# An antibody Fv against TsaE: reading the interface residue by residue

The target is the tRNA threonylcarbamoyladenosine biosynthesis protein TsaE from Bdellovibrionales, and the site poses a problem of mixed chemistry. Leucines, a proline and aromatic rings lie among acidic side chains and exposed loop backbone. A binder has to cover the greasy parts while offering partners to any polar groups it takes away from water.

Target sequence: MSDKKSLFQFEVDQISDYQKIIHAMKAFLSVKTCVLLHGDLAAGKTTFVQEFCRSFAIENVSSPTFSIHQSYKNTQIQIDHFDLYRLENAEDIETSGLWDVFAKDRGLIFIEWPSRIEIQDLPLDWKLFDVQFQVVSGEKRIVTVNLLN

Starting Fv: VH: EVQLQESGPSLVKPSQTLSLTCSVTGDSVTNNIASWIRKFPGNKLEYMGYINFSGNAHYHPSLKSRISITRDTSKNQHYLQLSSVTTEDTATYYCANNGGAYWGEGTLVTVSA VL: DIVLTQSPATLSVTPGDSVSLSCRASQSVKKVLHWYQQKSHESPRLLIKYASTLNSGIPSRFSGSGSGTDFTLSINSVETEDFGMYFCQQFGGKSTTFGGGTKLEIK

A model of the two together, with the target as the first chain:
């Protein structure tokens, strides 16, 4: 389990600062990429996904906190966004459709609250990023990006 | 159009090191995991190990002391080395990637005095 | 390590029969389980990925079901080209293993 590789750390003071992180990450994306988003409530996880989607010209992105799963697609990319906060057990995870999304031949998956799953249960052929959001003060965040495999 | 091709010797003597190459076309070796699998006489498959996106190799515990899986990104190739071979290592060796969606044709390696 | 147990070891059928092959894992693998076919003198062919998703180009008479520890590959109306070996594989980060295989042969 020592495969973890630190890639970037950014200070974020405003929403437009996310684009620097997104630009840097795009150089490392694989055909099958999964991004695990860690942070407290309101730490910026959903906003980060919205900005990531916008960078692919996908608009009208909504939070999946209550719907569990939102899916977005255009000619460039398939994006699936999960929020596992409300899920309690393995049956909940299975009925969320998470495993079916991993069965696709390509895509970009964002998972908020990934502590609900064990990383070692994930398929080996998806590239895994770990993104940590630390609230420093007010609107300021420190965002750390690691490659896990 | 991803294609994999194994190459290497078909005959290896006991105690030597078996060295095989997997040449990949149609994709970069860094965009997928790369796996080595072997099929024994009697139709048993063994997953030998893989190298992940970061370039870290992971091995079947029974082989850990004598196996090495590496890659060369400039040549777009993966390599298998298996040291101290015995006749029990006689098998057809395959390379595979993308969760087993793409397999090489396989190469029979016989370990015999 | 995760052990995958396939049953039966051999299944003899007549073309046109419908069959089910079992794969059982020693601990939960969620849905991260693949099924392969291997005919004589060929490389393994991925049939079903992630327990139930039909791989591109595979005939619809093949299907997979299950989650956790118990998995089934079903073939509706076996055709003569279907005879051969069938393997399940767990493909997760904990371990990666194959089952012992089921031989599907003509009766």

All structures and binding changes here come from computation, and none has been checked in the lab. Numbering runs sequentially along each chain rather than following an antibody scheme. Binder residues carry VH or VL, and residues without a prefix belong to the target. Each mutant is built on, and compared with, the working design, meaning the best one so far.

## CDR-L3 and the heavy-chain loops

At the start, CDR-L3 lies along the target's Gln120 to Asp125 stretch, while CDR-H2 meets Asp125 to Lys127 and both ends of the target chain. CDR-L1 and CDR-L2 face the helical patch from Trp99 to Ala103.

Computed for VL Phe91Asn with VL Gly93His: essentially unaltered binding. VL Asn91 still touches Leu124 but gives up the ring's contact with Asp125. VL His93 packs against Gln120 and keeps the backbone hydrogen bond there, losing the one to Leu122. The gains and losses may simply cancel, and the starting Fv remains the working design.

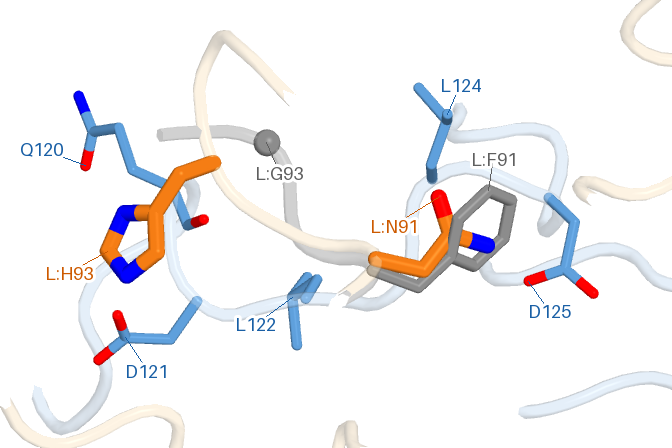
VL Gly93His and VL Phe91Asn beside Gln120, Leu122, Leu124 and Asp125, with old side chains gray, new ones orange and target residues blue. Throughout, dashed lines are the polar contacts of just the one model drawn; the text counts only contacts that most of the models share.

Together, VH Asn31Pro, VH Ile33Val, VH Phe53Tyr and VL Tyr50Arg sharply decrease the predicted affinity. The model cannot place this mutant reliably, so only the old contacts are known. VH Asn31 bonds to Ser30 through its backbone, VH Ile33 covers Leu124 and Asp125, and VH Phe53 rests against Asp125, Trp126, Lys127 and Asn149. VL Tyr50 covers Phe102, Ala103 and Pro123 and hydrogen-bonds to Asp125. Any of these changes could be responsible.

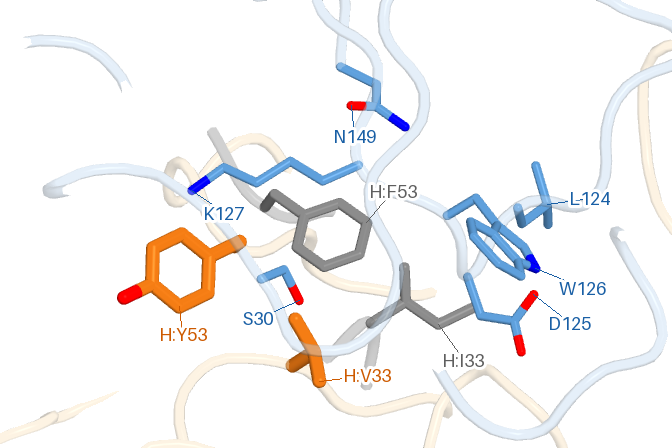
VH Phe53Tyr and VH Ile33Val, laid onto the working design's pose, near Leu124, Asp125, Trp126 and Lys127.

The mutant bearing VH Phe53Asn and VL Gly93Thr is predicted to engage the target far less tightly than the working design does. VL Thr93 keeps both backbone bonds and adds packing on Leu122 and Leu124. VH Asn53, however, trades all of the ring's packing for a hydrogen bond to Ser30, and its CDR-H2 neighbors lose bonds to Asp3 and Asn149. This suggests that the ring helps seat the whole loop.

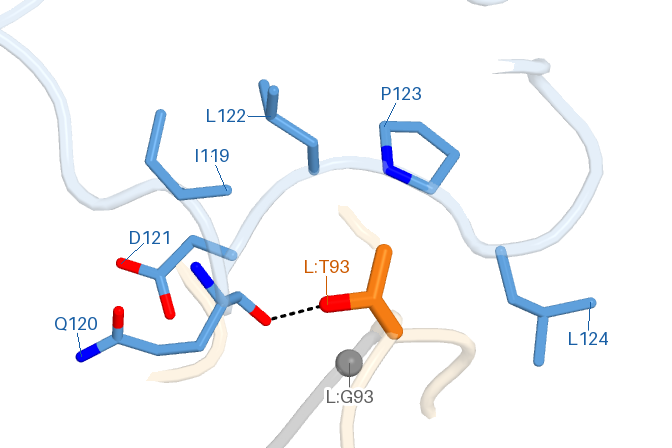
VL Gly93Thr beside Gln120, Leu122 and Leu124.

Applied to the working design, VH Asn52Leu, VH Phe53Leu, VH Ser54Asp and VL Lys31Arg strongly disfavor predicted binding. No dependable pose emerges. Leucine cannot reproduce the hydrogen bond from VH Asn52 to Asp3, and the aromatic ring is gone again. VH Ser54 bonds to the backbone of Asn149, the last residue shown, where an aspartate might be repelled by the terminal carboxylate. The VL change keeps the positive charge facing Asp100.

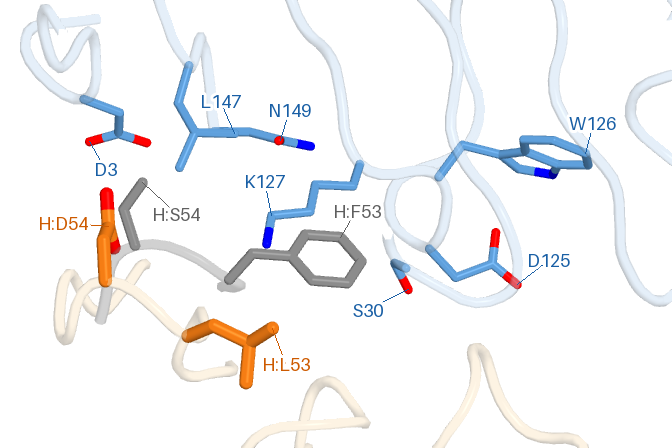
VH Phe53Leu and VH Ser54Asp, laid onto the working design's pose, near Asp3, Trp126, Lys127 and Asn149.

Computed for VH Phe53Lys with VH Gly99Pro: much weaker binding. The placement is again uncertain. Lysine puts a flexible, charged chain where a flat ring lies against Trp126 and Lys127. VH Gly99 only grazes Asp125, but proline could reshape CDR-H3, so either change may matter.

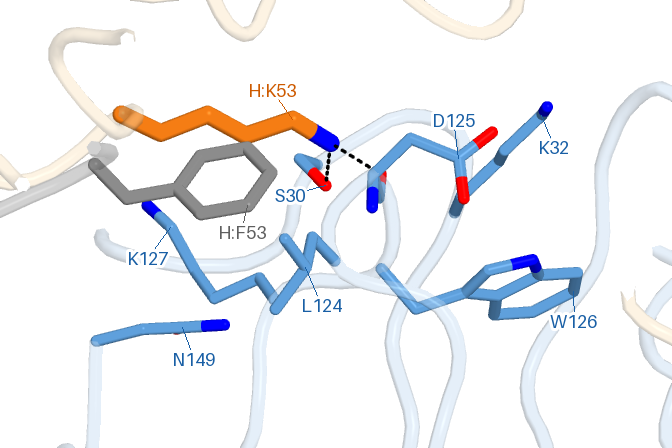
VH Phe53Lys with Asp125, Trp126, Lys127 and Asn149.

## The Leu124 loop and the Trp99 helix

Within the binder, VL Lys31Arg and VL Gly93Leu increase the predicted affinity. VL Arg31 keeps the Trp99 contact and the Asp100 salt bridge, and also reaches Glu94, although VL Ser67 loses its hydrogen bond to that residue. VL Leu93 retains glycine's backbone bonds to Gln120 and Leu122 while settling against Met1, Ile119, Gln120, Leu122, Leu124 and Leu128. Burying this largely hydrophobic surface is the likelier source of the gain, though neither change is tested alone. Both pass into the working design.

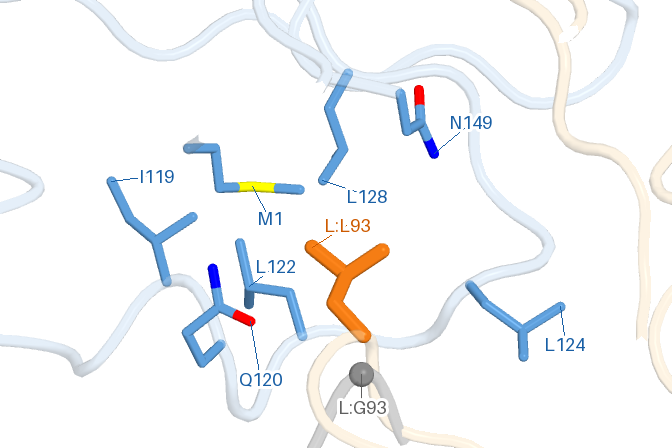
VL Gly93Leu among Met1, Ile119, Gln120, Leu122, Leu124 and Leu128.

The mutant bearing VL Lys49Asn and VL Tyr50Ala is expected to hold the target less tightly than the working design does. VL Asn49 preserves a hydrogen bond to the Ala103 backbone but cannot keep the salt bridge to Asp105. VL Ala50 touches only Ala103, losing Phe102, Pro123 and the bond to Asp125. Tyrosine seems to suit this spot because its ring covers nonpolar surface while its hydroxyl can serve a carboxylate.

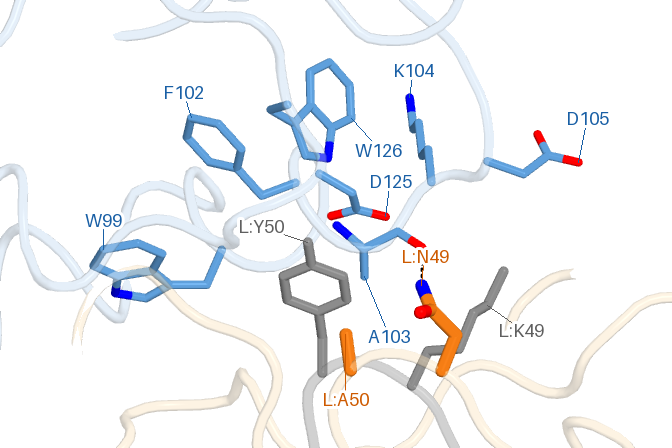
VL Tyr50Ala and VL Lys49Asn near Phe102, Ala103, Asp105 and Asp125.

Applied to the working design, VH Ser54Asn and VL Phe91Tyr disfavor binding in the model. VH Asn54 gives up one of serine's bonds to Asn149 but gains hydrogen bonds to Asp3 and packing on Lys5 and Leu147. VL Tyr91 keeps a backbone bond to Leu124 and exchanges Pro123 for Asp125, while VL Thr96 slips off Leu124. These contacts do not readily explain the decline, a reminder that added contacts need not help.

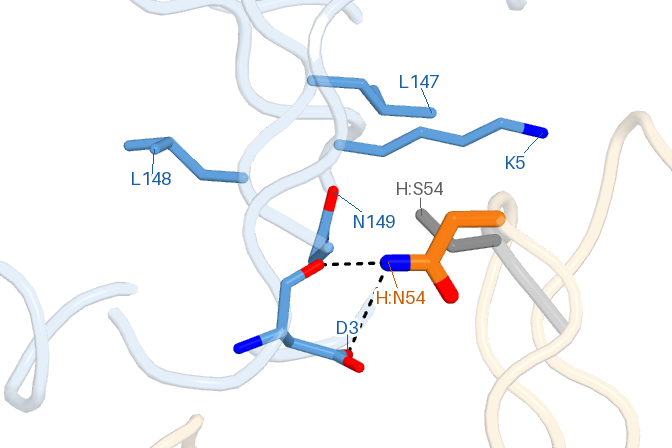
VH Ser54Asn near Asp3, Lys5, Leu147 and Asn149.

Computed for VH Asn98Leu with VL Tyr50Arg: far weaker binding. There is no trustworthy pose to inspect. VH Asn98 scarcely meets Asp125, whereas VL Tyr50 spans the helix and the loop, making its loss the more natural suspect. Arginine might seem a good partner for Asp125, yet both mutants carrying it here fare badly.

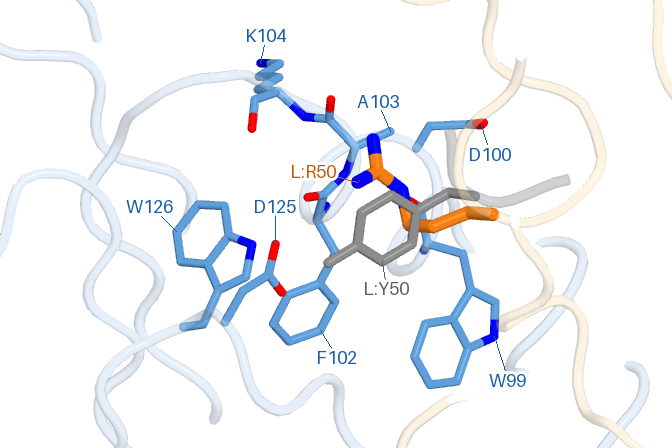
VL Tyr50Arg, laid onto the working design's pose, near Phe102, Ala103 and Asp125.

## Around Asp121 and the polar rim

The combination of VH Asn56Arg, VL Thr53Leu, VL Gly92Met and VL Leu93Ser decreases the predicted affinity. VH Arg56 gains a salt bridge to Asp3 and VL Met92 packs on Asp121, while VL Leu53 makes only glancing contact with Ala103. VL Ser93 hydrogen-bonds to the target backbone, but of leucine's packing partners it keeps only Leu124. The new polar bonds apparently fail to repay the lost hydrophobic burial.

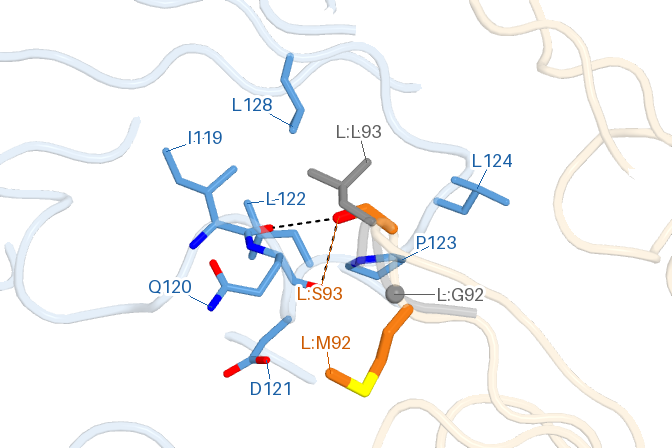
VL Leu93Ser and VL Gly92Met beside Ile119, Gln120, Asp121, Leu124 and Leu128.

The mutant bearing VL Lys30Asn, VL Arg31Lys, VL Phe91Asn and VL Gly92Ile is predicted to engage the target more tightly than the working design does. VL Asn30 stays on Trp99 but gives up the salt bridge to Asp121, against which VL Ile92 now packs. The restored VL Lys31 touches Glu94 and Trp99 and pairs with Asp100, and VL Ser67 regains its bond to Glu94. VL Asn91 loses the ring's packing but retains the backbone bond to Leu124.

No single change can take the credit. Still, the arginine, the VL Phe91 ring and the VL Lys30 salt bridge all appear dispensable in this setting. This mutant becomes the working design.

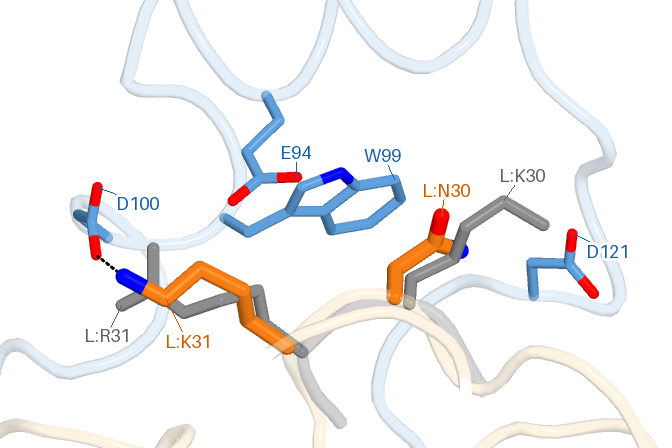
VL Arg31Lys and VL Lys30Asn facing Glu94, Trp99, Asp100 and Asp121.

Applied to the working design, VH Tyr50Ser, VH Asn52Gln, VL Tyr50Leu and VL Leu93Val disfavor predicted binding. VH Ser50 no longer reaches Leu124, and VH Gln52 loses the bond to Asp3. VL Leu50 still covers Phe102 and Ala103 but misses Pro123 and Asp125. The shorter VL Val93 keeps its backbone bonds yet falls short of Ile119, Leu124 and Leu128. Every position loses something, so the cost may be shared.

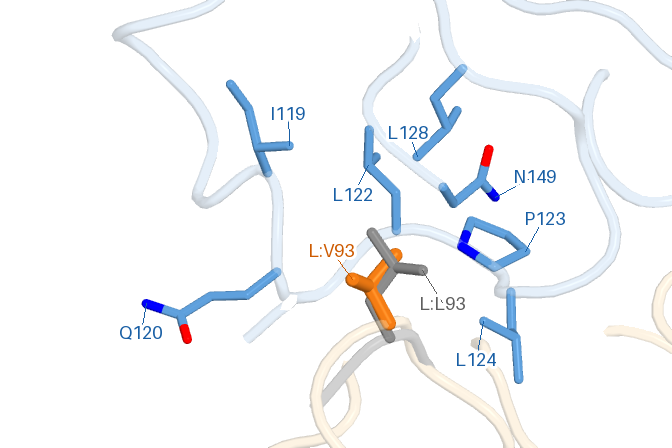
VL Leu93Val near Ile119, Leu122, Leu124 and Leu128.

Computed for VL Lys49Gly with VL Thr96Val: about the same binding. Glycine abandons both the Asp105 salt bridge and the bond to Ala103, while VL Val96, like threonine, merely brushes Leu124. The salt bridge seems to be worth little, as is common where water competes for the charges. That points to VL Tyr50Ala as the main cost in the earlier mutant that also carried VL Lys49Asn. The working design stays as it is.

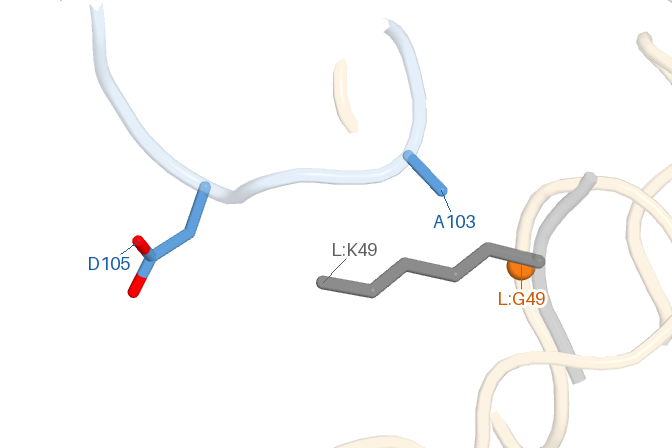
VL Lys49Gly beside Ala103 and Asp105.

## The Leu128 cluster and the surroundings of Asp125

Together, VH Phe53Ala, VH Ser54Asn, VL Ile92Phe and VL Leu93Thr greatly decrease the predicted affinity. The model finds no convincing arrangement of the complex. Alanine removes the ring that lies on Trp126, and threonine shortens the side chain that reaches Leu128. Losing both plausibly loosens each half of the Fv, though the other changes may contribute.

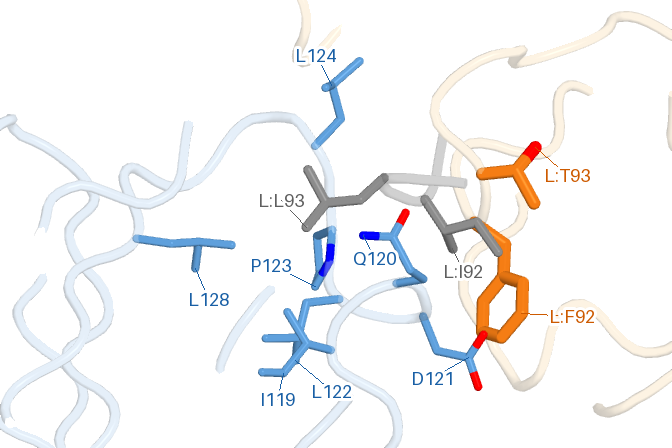
VL Leu93Thr and VL Ile92Phe, laid onto the working design's pose, near Ile119, Asp121, Leu124 and Leu128.

The mutant bearing VL Tyr50Lys and VL Leu93Trp is expected to bind far less tightly than the working design does. VL Lys50 keeps tyrosine's packing partners and forms a salt bridge to Asp125, but it brings its charge close to the target's Lys32. VL Trp93 reaches Leu148 and Asn149 while losing its packing on Leu122 and Leu124. Both it and VL Lys94 lose their backbone bonds to Gln120, which suggests that the bulky ring pries the two loops apart.

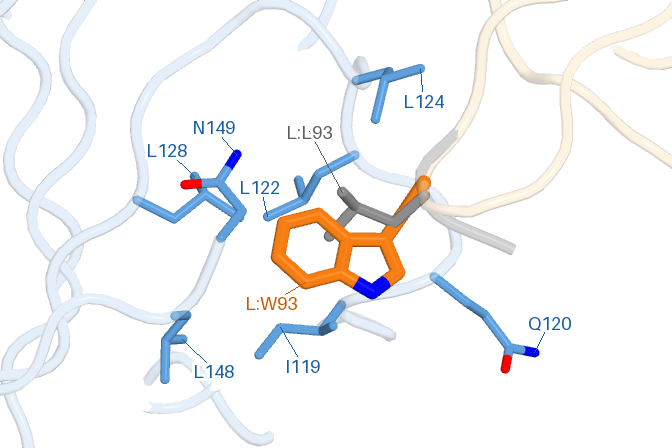
VL Leu93Trp with Ile119, Gln120, Leu122, Leu124, Leu128, Leu148 and Asn149.

Applied to the working design, VL Tyr50Lys and VL Leu93Ile disfavor modelled binding, though less severely. The lysine behaves as before, so the gap between these two mutants indicates that isoleucine fits better than tryptophan. VL Ile93 preserves both backbone bonds and most of leucine's packing, exchanging Ile119 for Met1. The remaining deficit could reflect repulsion from Lys32, the different branching of isoleucine, or both.

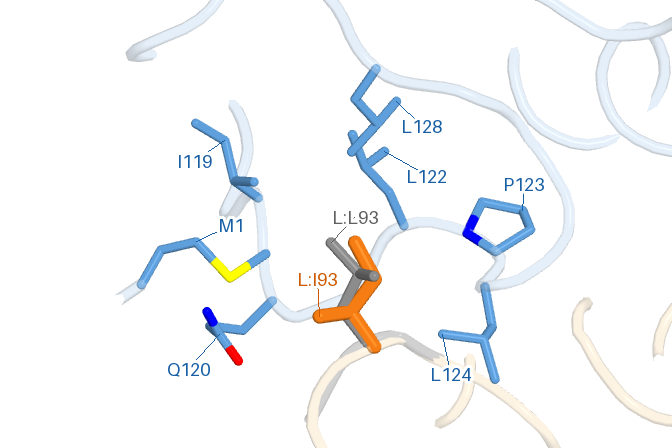
VL Leu93Ile among Met1, Gln120, Leu122, Leu124 and Leu128.

Computed for VH Asn98Arg with VH Gly99Asp: largely unaltered binding. Both CDR-H3 positions go from skimming Asp125 to packing against it, but the arginine forms no salt bridge and sits near Lys32. Extra contact may be offset by poorly matched charges, and the changes are not kept.

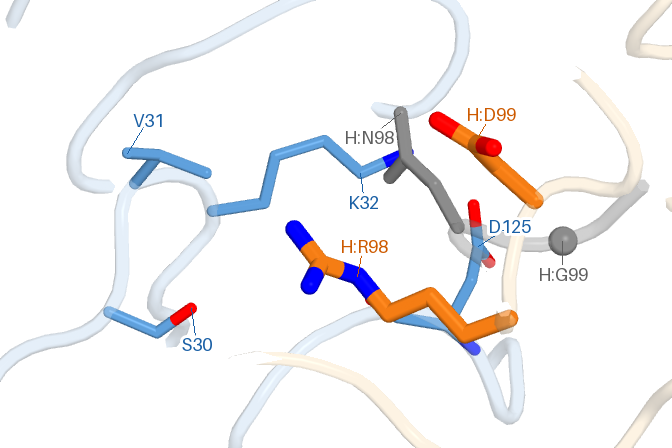
VH Asn98Arg and VH Gly99Asp near Ser30, Val31, Lys32 and Asp125.

## The complex as a whole

The best design overall differs from the start by VL Lys30Asn, VL Phe91Asn, VL Gly92Ile and VL Gly93Leu, with VH unchanged. Its predicted binding is far better than that of the starting Fv, and its interface is modelled with confidence.

Final Fv: VH: EVQLQESGPSLVKPSQTLSLTCSVTGDSVTNNIASWIRKFPGNKLEYMGYINFSGNAHYHPSLKSRISITRDTSKNQHYLQLSSVTTEDTATYYCANNGGAYWGEGTLVTVSA VL: DIVLTQSPATLSVTPGDSVSLSCRASQSVNKVLHWYQQKSHESPRLLIKYASTLNSGIPSRFSGSGSGTDFTLSINSVETEDFGMYFCQQNILKSTTFGGGTKLEIK

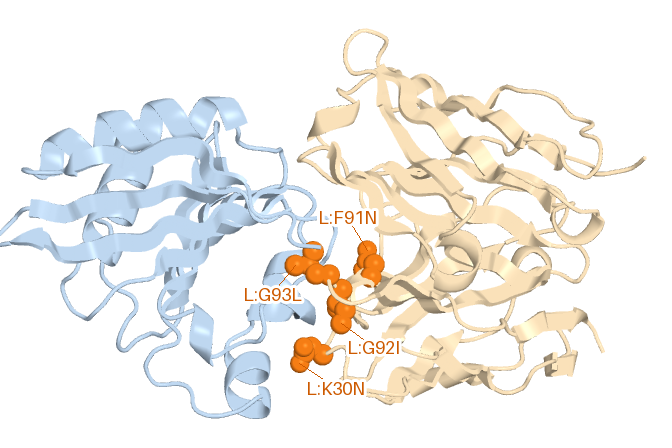
The final complex, with the target pale blue, the binder pale orange and side chains that differ from the start shown as orange spheres.

The predictions favor a medium-sized aliphatic side chain at VL position 93, ideally leucine, resting on Ile119, Leu122, Leu124 and Leu128 with its backbone bonded to Gln120 and Leu122. They also favor phenylalanine at VH position 53, against Asp125 to Lys127 and Asn149, and tyrosine at VL position 50, linking Phe102 and Ala103 to Pro123 and Asp125. Every mutant replacing either ring fares worse, although always in company with other changes.

Around these anchors, the favored design keeps small polar CDR-H2 residues for Asp3 and Asn149, a positive charge at VL position 31 for Asp100, and isoleucine at VL position 92 against Asp121. The salt bridges from VL positions 30 and 49 look optional. The predictions argue against tryptophan or a short side chain at VL position 93, a positive charge at VL position 50 near the target's Lys32, and trading an anchor's packing for extra polar contacts.